# Antibody variants against bacterial S-adenosylmethionine tRNA ribosyltransferase

Target sequence: MTKGNQIEAEIRRQTREHGPQASICPSEVARALAAPPPSEEWRTLLSAVRRAAVRLAEAGEIDILRKGKPADSATAKGVIRLRLRPPPDPA

Starting antibody Fv, numbered sequentially along each chain: VH: QVQLQQWGAGLLKPSETLSLTCAVYGGSFSKYDWSWIRQPPGKGLEWIGEISGSGTTFYNPSLKSRVTMSVDTSKNQFSLKVSSVTAADTAVYFCARHTEEGLDFDVWGKGTTVTVSS VL: QSVLTQPPSASGTPGQRVSISCSGSSSNIGDNDVWWYQQLPGTAPKLLIFIDDERPSGVPDRFSGSKSGTSASLAISGLRSEDEADYYCAAPDSSTYANVFGTGTKVTVL

Structure prediction before any mutation:
Amino acid sequence: MTKGNQIEAEIRRQTREHGPQASICPSEVARALAAPPPSEEWRTLLSAVRRAAVRLAEAGEIDILRKGKPADSATAKGVIRLRLRPPPDPA
Amino acid sequence: QVQLQQWGAGLLKPSETLSLTCAVYGGSFSKYDWSWIRQPPGKGLEWIGEISGSGTTFYNPSLKSRVTMSVDTSKNQFSLKVSSVTAADTAVYFCARHTEEGLDFDVWGKGTTVTVSS
Amino acid sequence: QSVLTQPPSASGTPGQRVSISCSGSSSNIGDNDVWWYQQLPGTAPKLLIFIDDERPSGVPDRFSGSKSGTSASLAISGLRSEDEADYYCAAPDSSTYANVFGTGTKVTVL
Repeated sequence: MTKGNQIEAEIRRQTREHGPQASICPSEVARALAAPPPSEEWRTLLSAVRRAAVRLAEAGEIDILRKGKPADSATAKGVIRLRLRPPPDPA
Repeated sequence: QVQLQQWGAGLLKPSETLSLTCAVYGGSFSKYDWSWIRQPPGKGLEWIGEISGSGTTFYNPSLKSRVTMSVDTSKNQFSLKVSSVTAADTAVYFCARHTEEGLDFDVWGKGTTVTVSS
Repeated sequence: QSVLTQPPSASGTPGQRVSISCSGSSSNIGDNDVWWYQQLPGTAPKLLIFIDDERPSGVPDRFSGSKSGTSASLAISGLRSEDEADYYCAAPDSSTYANVFGTGTKVTVL
């Protein structure tokens, strides 16, 4: 499994664990994937976590939240959170 | 309410190791990140580094070769060591809480003055 | 190295508006959010503004923050004698992964 696939899987796992009514921060994902202490790897993973989150948001699986509101994944900068997007209601 | 209490030796000679401890009361230790920030006399703030409740660290690259931070989760404490001190390390040292997402240092210790003799 | 530059001082009389600039680069202010801290004499800093323009509970609305491009600004309207303090901006830097404070601005109330 490539690093990007591992990151996407962890985002899915954590957002599904917390459900569509809660959010997680990217550092929770990075820490779960990084080498154990005293490694500083978790902080260097944050850009890869953001990129994986963008892919999942574009695929409709999660929302990227800015100040508590869904944001355009292409323009979201700064502090963000990630939240499970439920499947759309059937028509 | 969350409170931070900090302590450590305040007077050092050049080449000694600075060692400070900060205890966390009244809140979650594992949910937040914990930082040390210093302020030389009459000067601005300098972020030294951070540590999570699980012990993941990141240090300011300008200080990284001399800095070690650690946690004691059984006591809800985190610590700073700065090796090979010089007069340039004379400062007030603060511990502070923040979230993993940002720089919202919303709870601070009262500061510990560390003086390195010349 | 990454540095957030602030004017060393600013002053005003009671009731005036004072603004403090914070200049950075694309890798810090440009890509990230900005925080502001107030440090009263002899005390630890206090969070004043987070995420560019948000105020924590208990911070009066006469304090406001803004950001444009690679610069940020803190404004104090209705200046009061208790606002005499040092003010610092802060931001993470994406190129170093470190957190950076501004150089600090001493506000004097005349």

Every structure and every effect on binding described here is a computed prediction, not a laboratory measurement.

## 1. Light position 31

What does changing light aspartate 31 to arginine do to the starting design, which has no reliable placement on the target?

The variant ranks worse, so the start remains the running best. This charge reversal in CDR-L1 leaves the placement uncertain, with no contacts to explain the result.

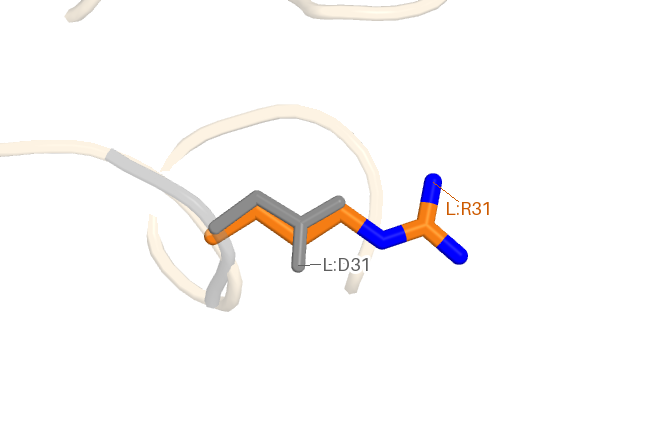
Light aspartate 31 to arginine is shown with the old binder overlaid on the new pose, old side chain gray and new orange, with no target residue (blue elsewhere) near enough to draw. These views use one predicted model apiece and draw its polar contacts as dashes; the discussion ignores those that don't recur across predictions.

## 2. Heavy position 33 and light position 97

How does the start fare on changing heavy aspartate 33 to tryptophan in CDR-H1 and light tyrosine 97 to histidine in CDR-L3, where no contacts can be assigned?

It ranks worse, and the pair is dropped. The model still cannot settle on a pose, and neither edit can be blamed individually.

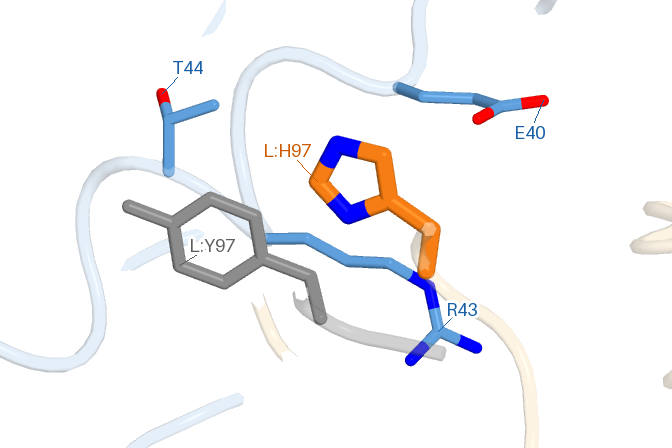
Light tyrosine 97 to histidine appears with target Glu40, Arg43 and Thr44.

## 3. Heavy positions 56 and 58

What follows from changing heavy threonine 56 to serine and heavy phenylalanine 58 to tyrosine, both in CDR-H2 and without established partners?

The variant ranks worse than the start and is set aside. These edits only remove a methyl group and add a hydroxyl, and no dependable pose shows why that matters.

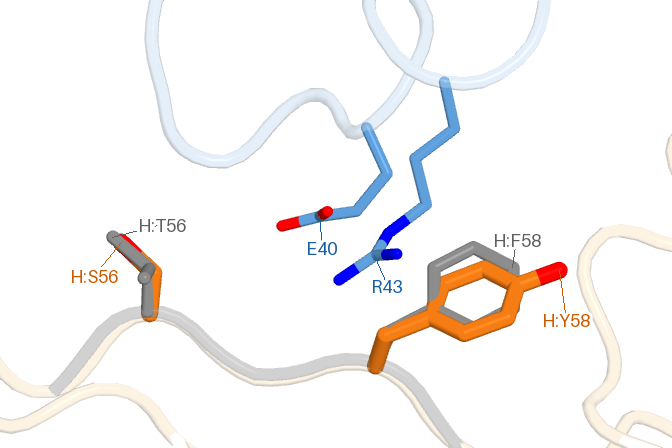
Heavy threonine 56 to serine and phenylalanine 58 to tyrosine appear with target Glu40 and Arg43, the old binder overlaid on the new pose.

## 4. Heavy positions 57 and 100

What comes of changing heavy threonine 57 to histidine in CDR-H2 and heavy glutamate 100 to tryptophan in CDR-H3, again without known contacts?

This variant ranks far better and becomes the running best. Heavy His57 hydrogen-bonds to the backbone of target Pro38, rests against target Pro38 and Glu40, and uses its own backbone to bond with target Trp42. Heavy Trp100 lies against target Cys25 and Glu28. Either residue could help anchor the antibody, and this variant cannot separate them.

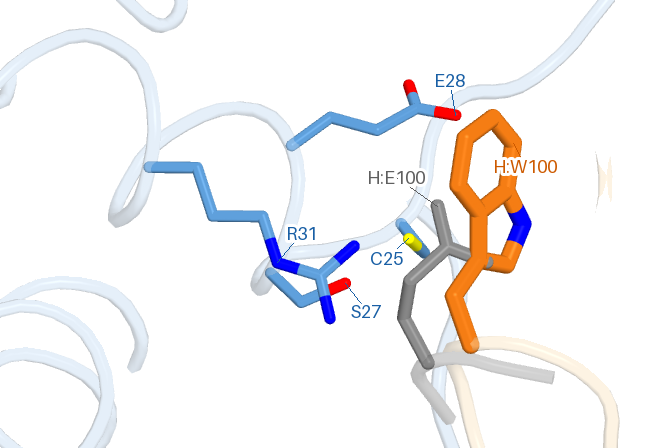
Heavy glutamate 100 to tryptophan appears with target Cys25, Ser27, Glu28 and Arg31.

## 5. Heavy position 57

Heavy His57 meets target Pro38, Glu40 and Trp42, so what is the effect of changing histidine 57 to leucine?

Leucine ranks far worse, and histidine stays. The antibody no longer docks convincingly, perhaps because leucine offers bulk without histidine's flat ring or side-chain hydrogen bonding.

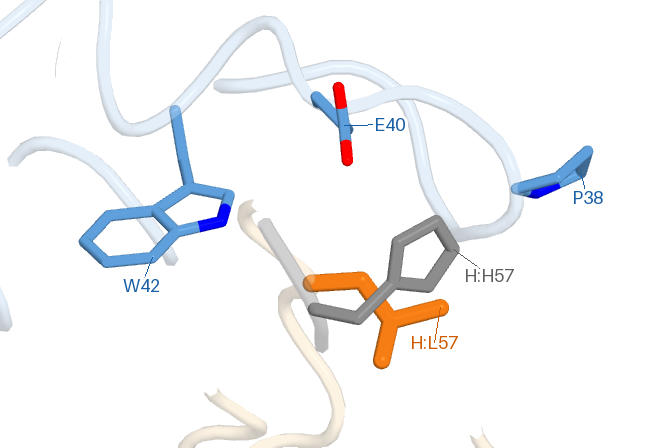
Heavy histidine 57 to leucine is overlaid on the earlier pose beside target Pro38, Glu40 and Trp42.

## 6. Heavy position 100 and light position 97

Heavy Trp100 touches target Cys25 and Glu28, while light Tyr97 lies against target Arg43 and Thr44, its backbone bonding to the arginine. What happens on changing heavy tryptophan 100 to glutamate and light tyrosine 97 to histidine?

The pair ranks better and is carried forward. Heavy Glu100 forms a salt bridge with target Arg81, light His97 keeps the tyrosine's contacts, and heavy Lys64 now touches target Glu40. An acid plausibly suits the nearby target arginines, though neither edit is tested alone.

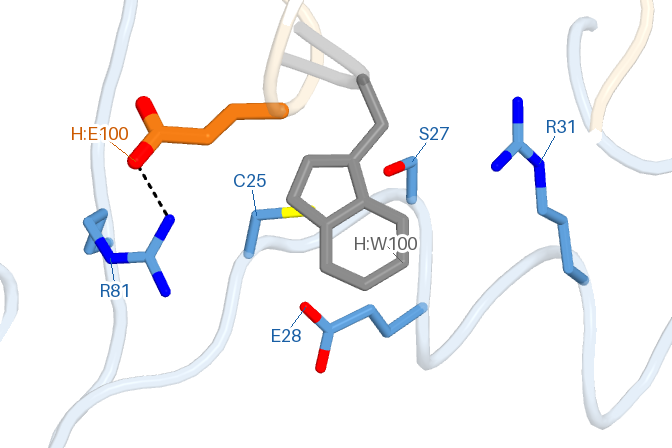
Heavy tryptophan 100 to glutamate appears with target Cys25, Ser27, Glu28, Arg31 and Arg81.

## 7. Heavy positions 50 and 56

In CDR-H2, heavy Glu50 touches target Trp42 and forms a salt bridge with target Arg43, while heavy Thr56 grazes target Arg31, Pro37 and Trp42. How does changing glutamate 50 to tyrosine and threonine 56 to glutamate turn out?

The variant ranks far worse, leaving the running best unchanged. Its placement becomes uncertain. Losing the salt bridge is a plausible cause, but the added charge at heavy position 56 may contribute.

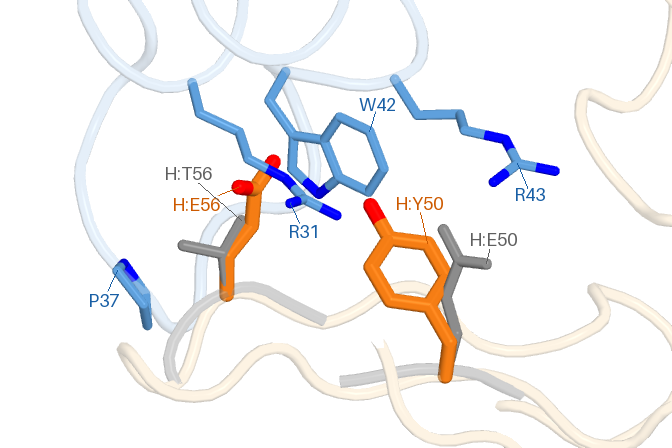
Heavy glutamate 50 to tyrosine and threonine 56 to glutamate are overlaid on the earlier pose beside target Arg31, Pro37, Trp42 and Arg43.

## 8. Heavy position 59 and light position 97

The backbone of heavy Tyr59 in CDR-H2 hydrogen-bonds to target Glu40, and light His97 contacts target Arg43 and Thr44. What results from changing heavy tyrosine 59 to lysine and light histidine 97 to glutamine?

Together they rank far worse, and neither is kept. No trustworthy pose remains. Both edits replace a ring with a flexible chain, which might loosen the fit, but their separate effects are unknown.

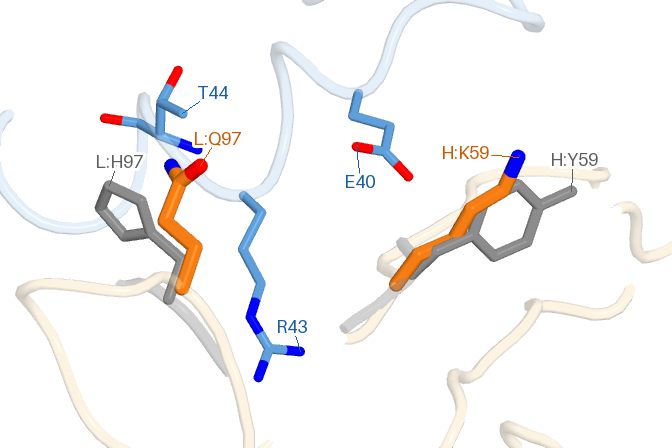
Heavy tyrosine 59 to lysine and light histidine 97 to glutamine are overlaid on the earlier pose beside target Glu40, Arg43 and Thr44.

## 9. Heavy position 57

With heavy His57 still contacting target Pro38, Glu40 and Trp42, what does changing histidine 57 to threonine, the starting residue, do?

The reversal ranks far worse and is discarded. Threonine only brushes target Pro38, Ser39, Glu40 and Trp42, and heavy Lys64 loses touch with target Glu40. This isolates histidine's contribution, suggesting that its reach and shape matter, since a short polar side chain cannot replace it.

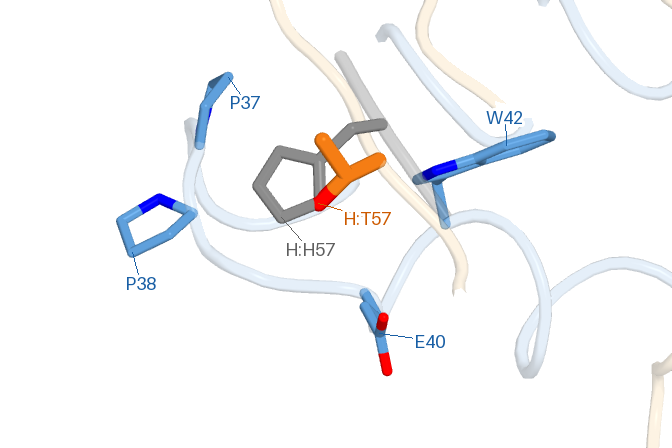
Heavy histidine 57 to threonine appears with target Pro37, Pro38, Glu40 and Trp42.

## 10. Heavy position 59

Heavy Tyr59 holds target Glu40 only through a backbone hydrogen bond. Where does changing tyrosine 59 to arginine leave the design?

It ranks better and becomes the running best. Heavy Arg59 keeps the backbone bond and adds a salt bridge to target Glu40, which also gains a hydrogen bond from heavy His57 while losing contact with heavy Lys64. Stronger polar pairing around this acid probably explains the gain.

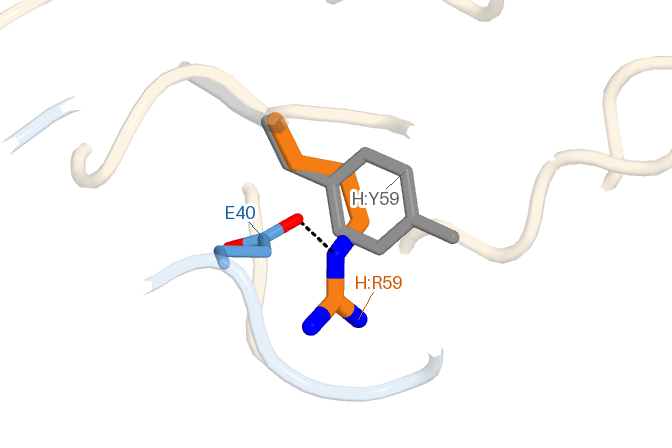
Heavy tyrosine 59 to arginine appears with target Glu40.

## 11. Heavy position 59 and light position 30

Heavy Arg59 pairs with target Glu40, and the backbone of light Gly30 in CDR-L1 hydrogen-bonds to target Lys77. What about changing heavy arginine 59 to lysine and light glycine 30 to proline?

The running best stands, as this variant ranks far worse. It cannot be placed with confidence. Lysine keeps the charge but lacks arginine's broad hydrogen-bonding group, and proline restricts a flexible backbone, so either could be responsible.

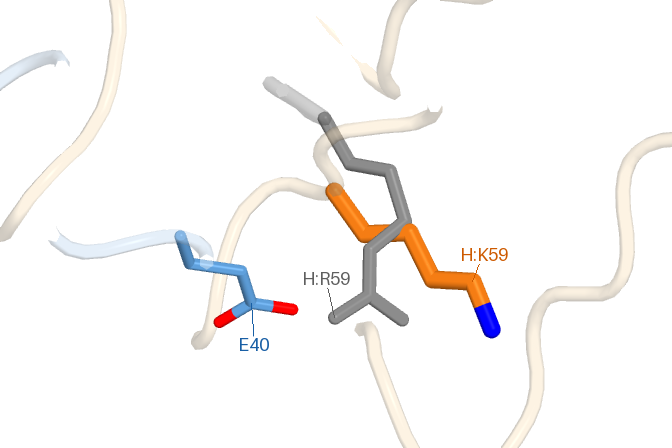
Heavy arginine 59 to lysine appears with target Glu40.

## 12. Heavy position 58

Heavy Phe58 sits against target Glu40 and Arg43. How does changing phenylalanine 58 to valine compare?

Valine ranks worse and is not kept. It touches the same residues plus target Trp42. Heavy Thr56 trades its contact with target Trp42 for target Pro37 and a hydrogen bond to target Arg31, while heavy Glu101 loses its packing against target Arg81. These mixed shifts give no clear explanation, though the broad ring may fill the space better.

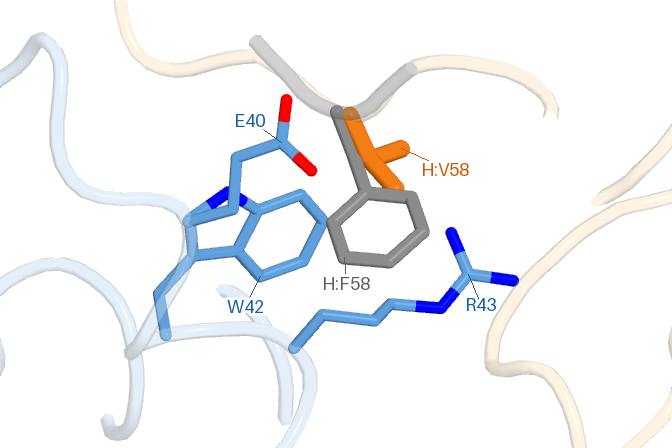
Heavy phenylalanine 58 to valine appears with target Glu40, Trp42 and Arg43.

## 13. Heavy position 50

Given the salt bridge from heavy Glu50 to target Arg43, what follows from changing glutamate 50 to tryptophan?

The variant ranks far worse, so glutamate remains. Tryptophan leans on target Trp42, but the salt bridge is gone. Heavy Glu100 also loses its backbone bond to target Ser27, and heavy Glu101 its packing against target Arg81. As with tyrosine earlier, aromatic bulk seems a poor substitute for negative charge here.

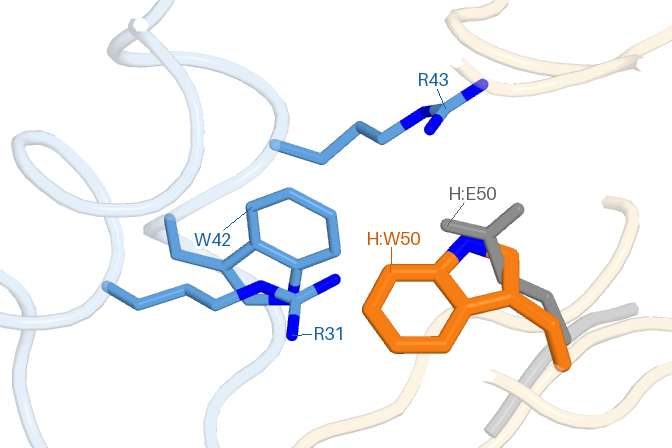
Heavy glutamate 50 to tryptophan appears with target Arg31, Trp42 and Arg43.

## 14. Heavy position 101 and light position 51

Heavy Glu101 in CDR-H3 touches target Cys25, Val79 and Arg81, forming a salt bridge with the last, and light Ile51 in CDR-L2 touches target Lys67 and Val79. What does changing heavy glutamate 101 to tyrosine and light isoleucine 51 to tyrosine do?

The pair ranks worse and is dropped. Light Tyr51 keeps isoleucine's partners, but heavy Tyr101 retains only target Val79. Heavy Trp47 gains contact with target Arg43, while heavy Glu100 loses its bond to target Ser27 and its packing against target Glu28. The missing salt bridge may be the cause, although the light edit cannot be excluded.

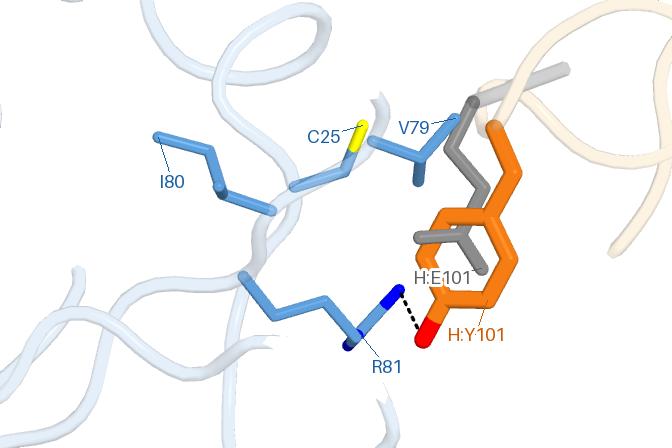
Heavy glutamate 101 to tyrosine appears with target Cys25, Val79, Ile80 and Arg81.

## 15. Heavy positions 33 and 58

Heavy Asp33 forms a salt bridge with target Arg31, and heavy Phe58 rests against target Glu40 and Arg43. What comes of changing aspartate 33 to tryptophan and phenylalanine 58 to isoleucine?

This variant ranks far worse and is set aside. Heavy Trp33 touches target Arg31 and Trp42 without pairing charges, heavy Ile58 meets target Glu40, Trp42 and Arg43, and heavy Glu100 loses its bond to target Ser27. Removing the acid and removing the phenyl ring may both carry a cost.

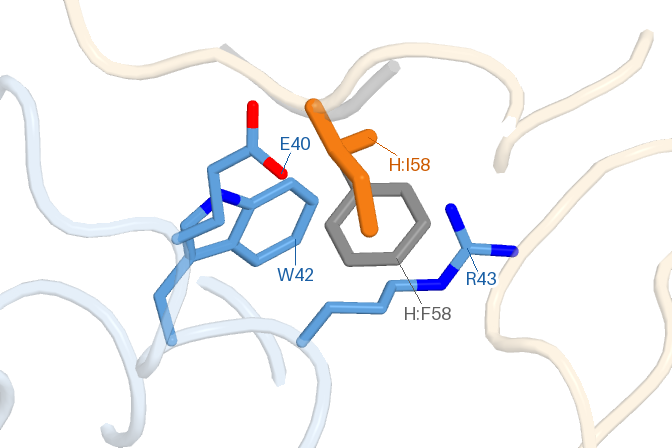
Heavy phenylalanine 58 to isoleucine appears with target Glu40, Trp42 and Arg43.

## The overall best and what the predictions favor

Variant 10 is the overall best and ranks far better than the start, with a confidently predicted interface. It carries heavy threonine 57 to histidine, heavy tyrosine 59 to arginine and light tyrosine 97 to histidine.

Final sequence: VH: QVQLQQWGAGLLKPSETLSLTCAVYGGSFSKYDWSWIRQPPGKGLEWIGEISGSGTHFRNPSLKSRVTMSVDTSKNQFSLKVSSVTAADTAVYFCARHTEEGLDFDVWGKGTTVTVSS VL: QSVLTQPPSASGTPGQRVSISCSGSSSNIGDNDVWWYQQLPGTAPKLLIFIDDERPSGVPDRFSGSKSGTSASLAISGLRSEDEADYYCAAPDSSTHANVFGTGTKVTVL

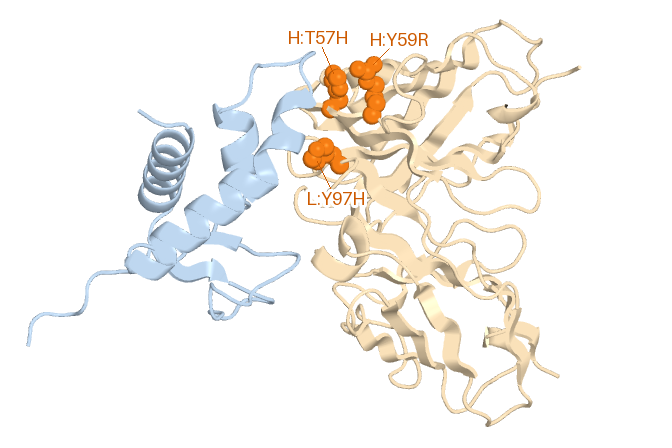
The whole final complex shows the target in pale blue and the binder in pale orange, with side chains that differ from the start as orange spheres.

The predictions favor a CDR-H2 fitted to the target stretch from Pro38 to Arg43. Single edits support heavy His57 for packing and hydrogen bonding, heavy Phe58 for its broad ring, heavy Arg59 opposite target Glu40, and heavy Glu50 opposite target Arg43. Light His97 and Asn99 also contact that arginine.

Elsewhere, the modelled interface favors acids facing the target's basic residues. Heavy Asp33 and Glu100 pair with target Arg31, although the latter acid sits near the like charge of target Glu28. Heavy Glu101 pairs with target Arg81, light Asp33 and Asp52 with target Arg66, and light Asp53 and Glu54 with target Lys67. Light Trp35 and Ile51 give target Val79 a hydrophobic surface. No single edit tests these preferences.

The predictions disfavor replacing salt-bridging acids with aromatics, substituting leucine or threonine for heavy His57, and shrinking heavy Phe58. Lysine at heavy position 59, glutamine at light position 97 and proline at light position 30 also warrant caution, though each appears only alongside another edit.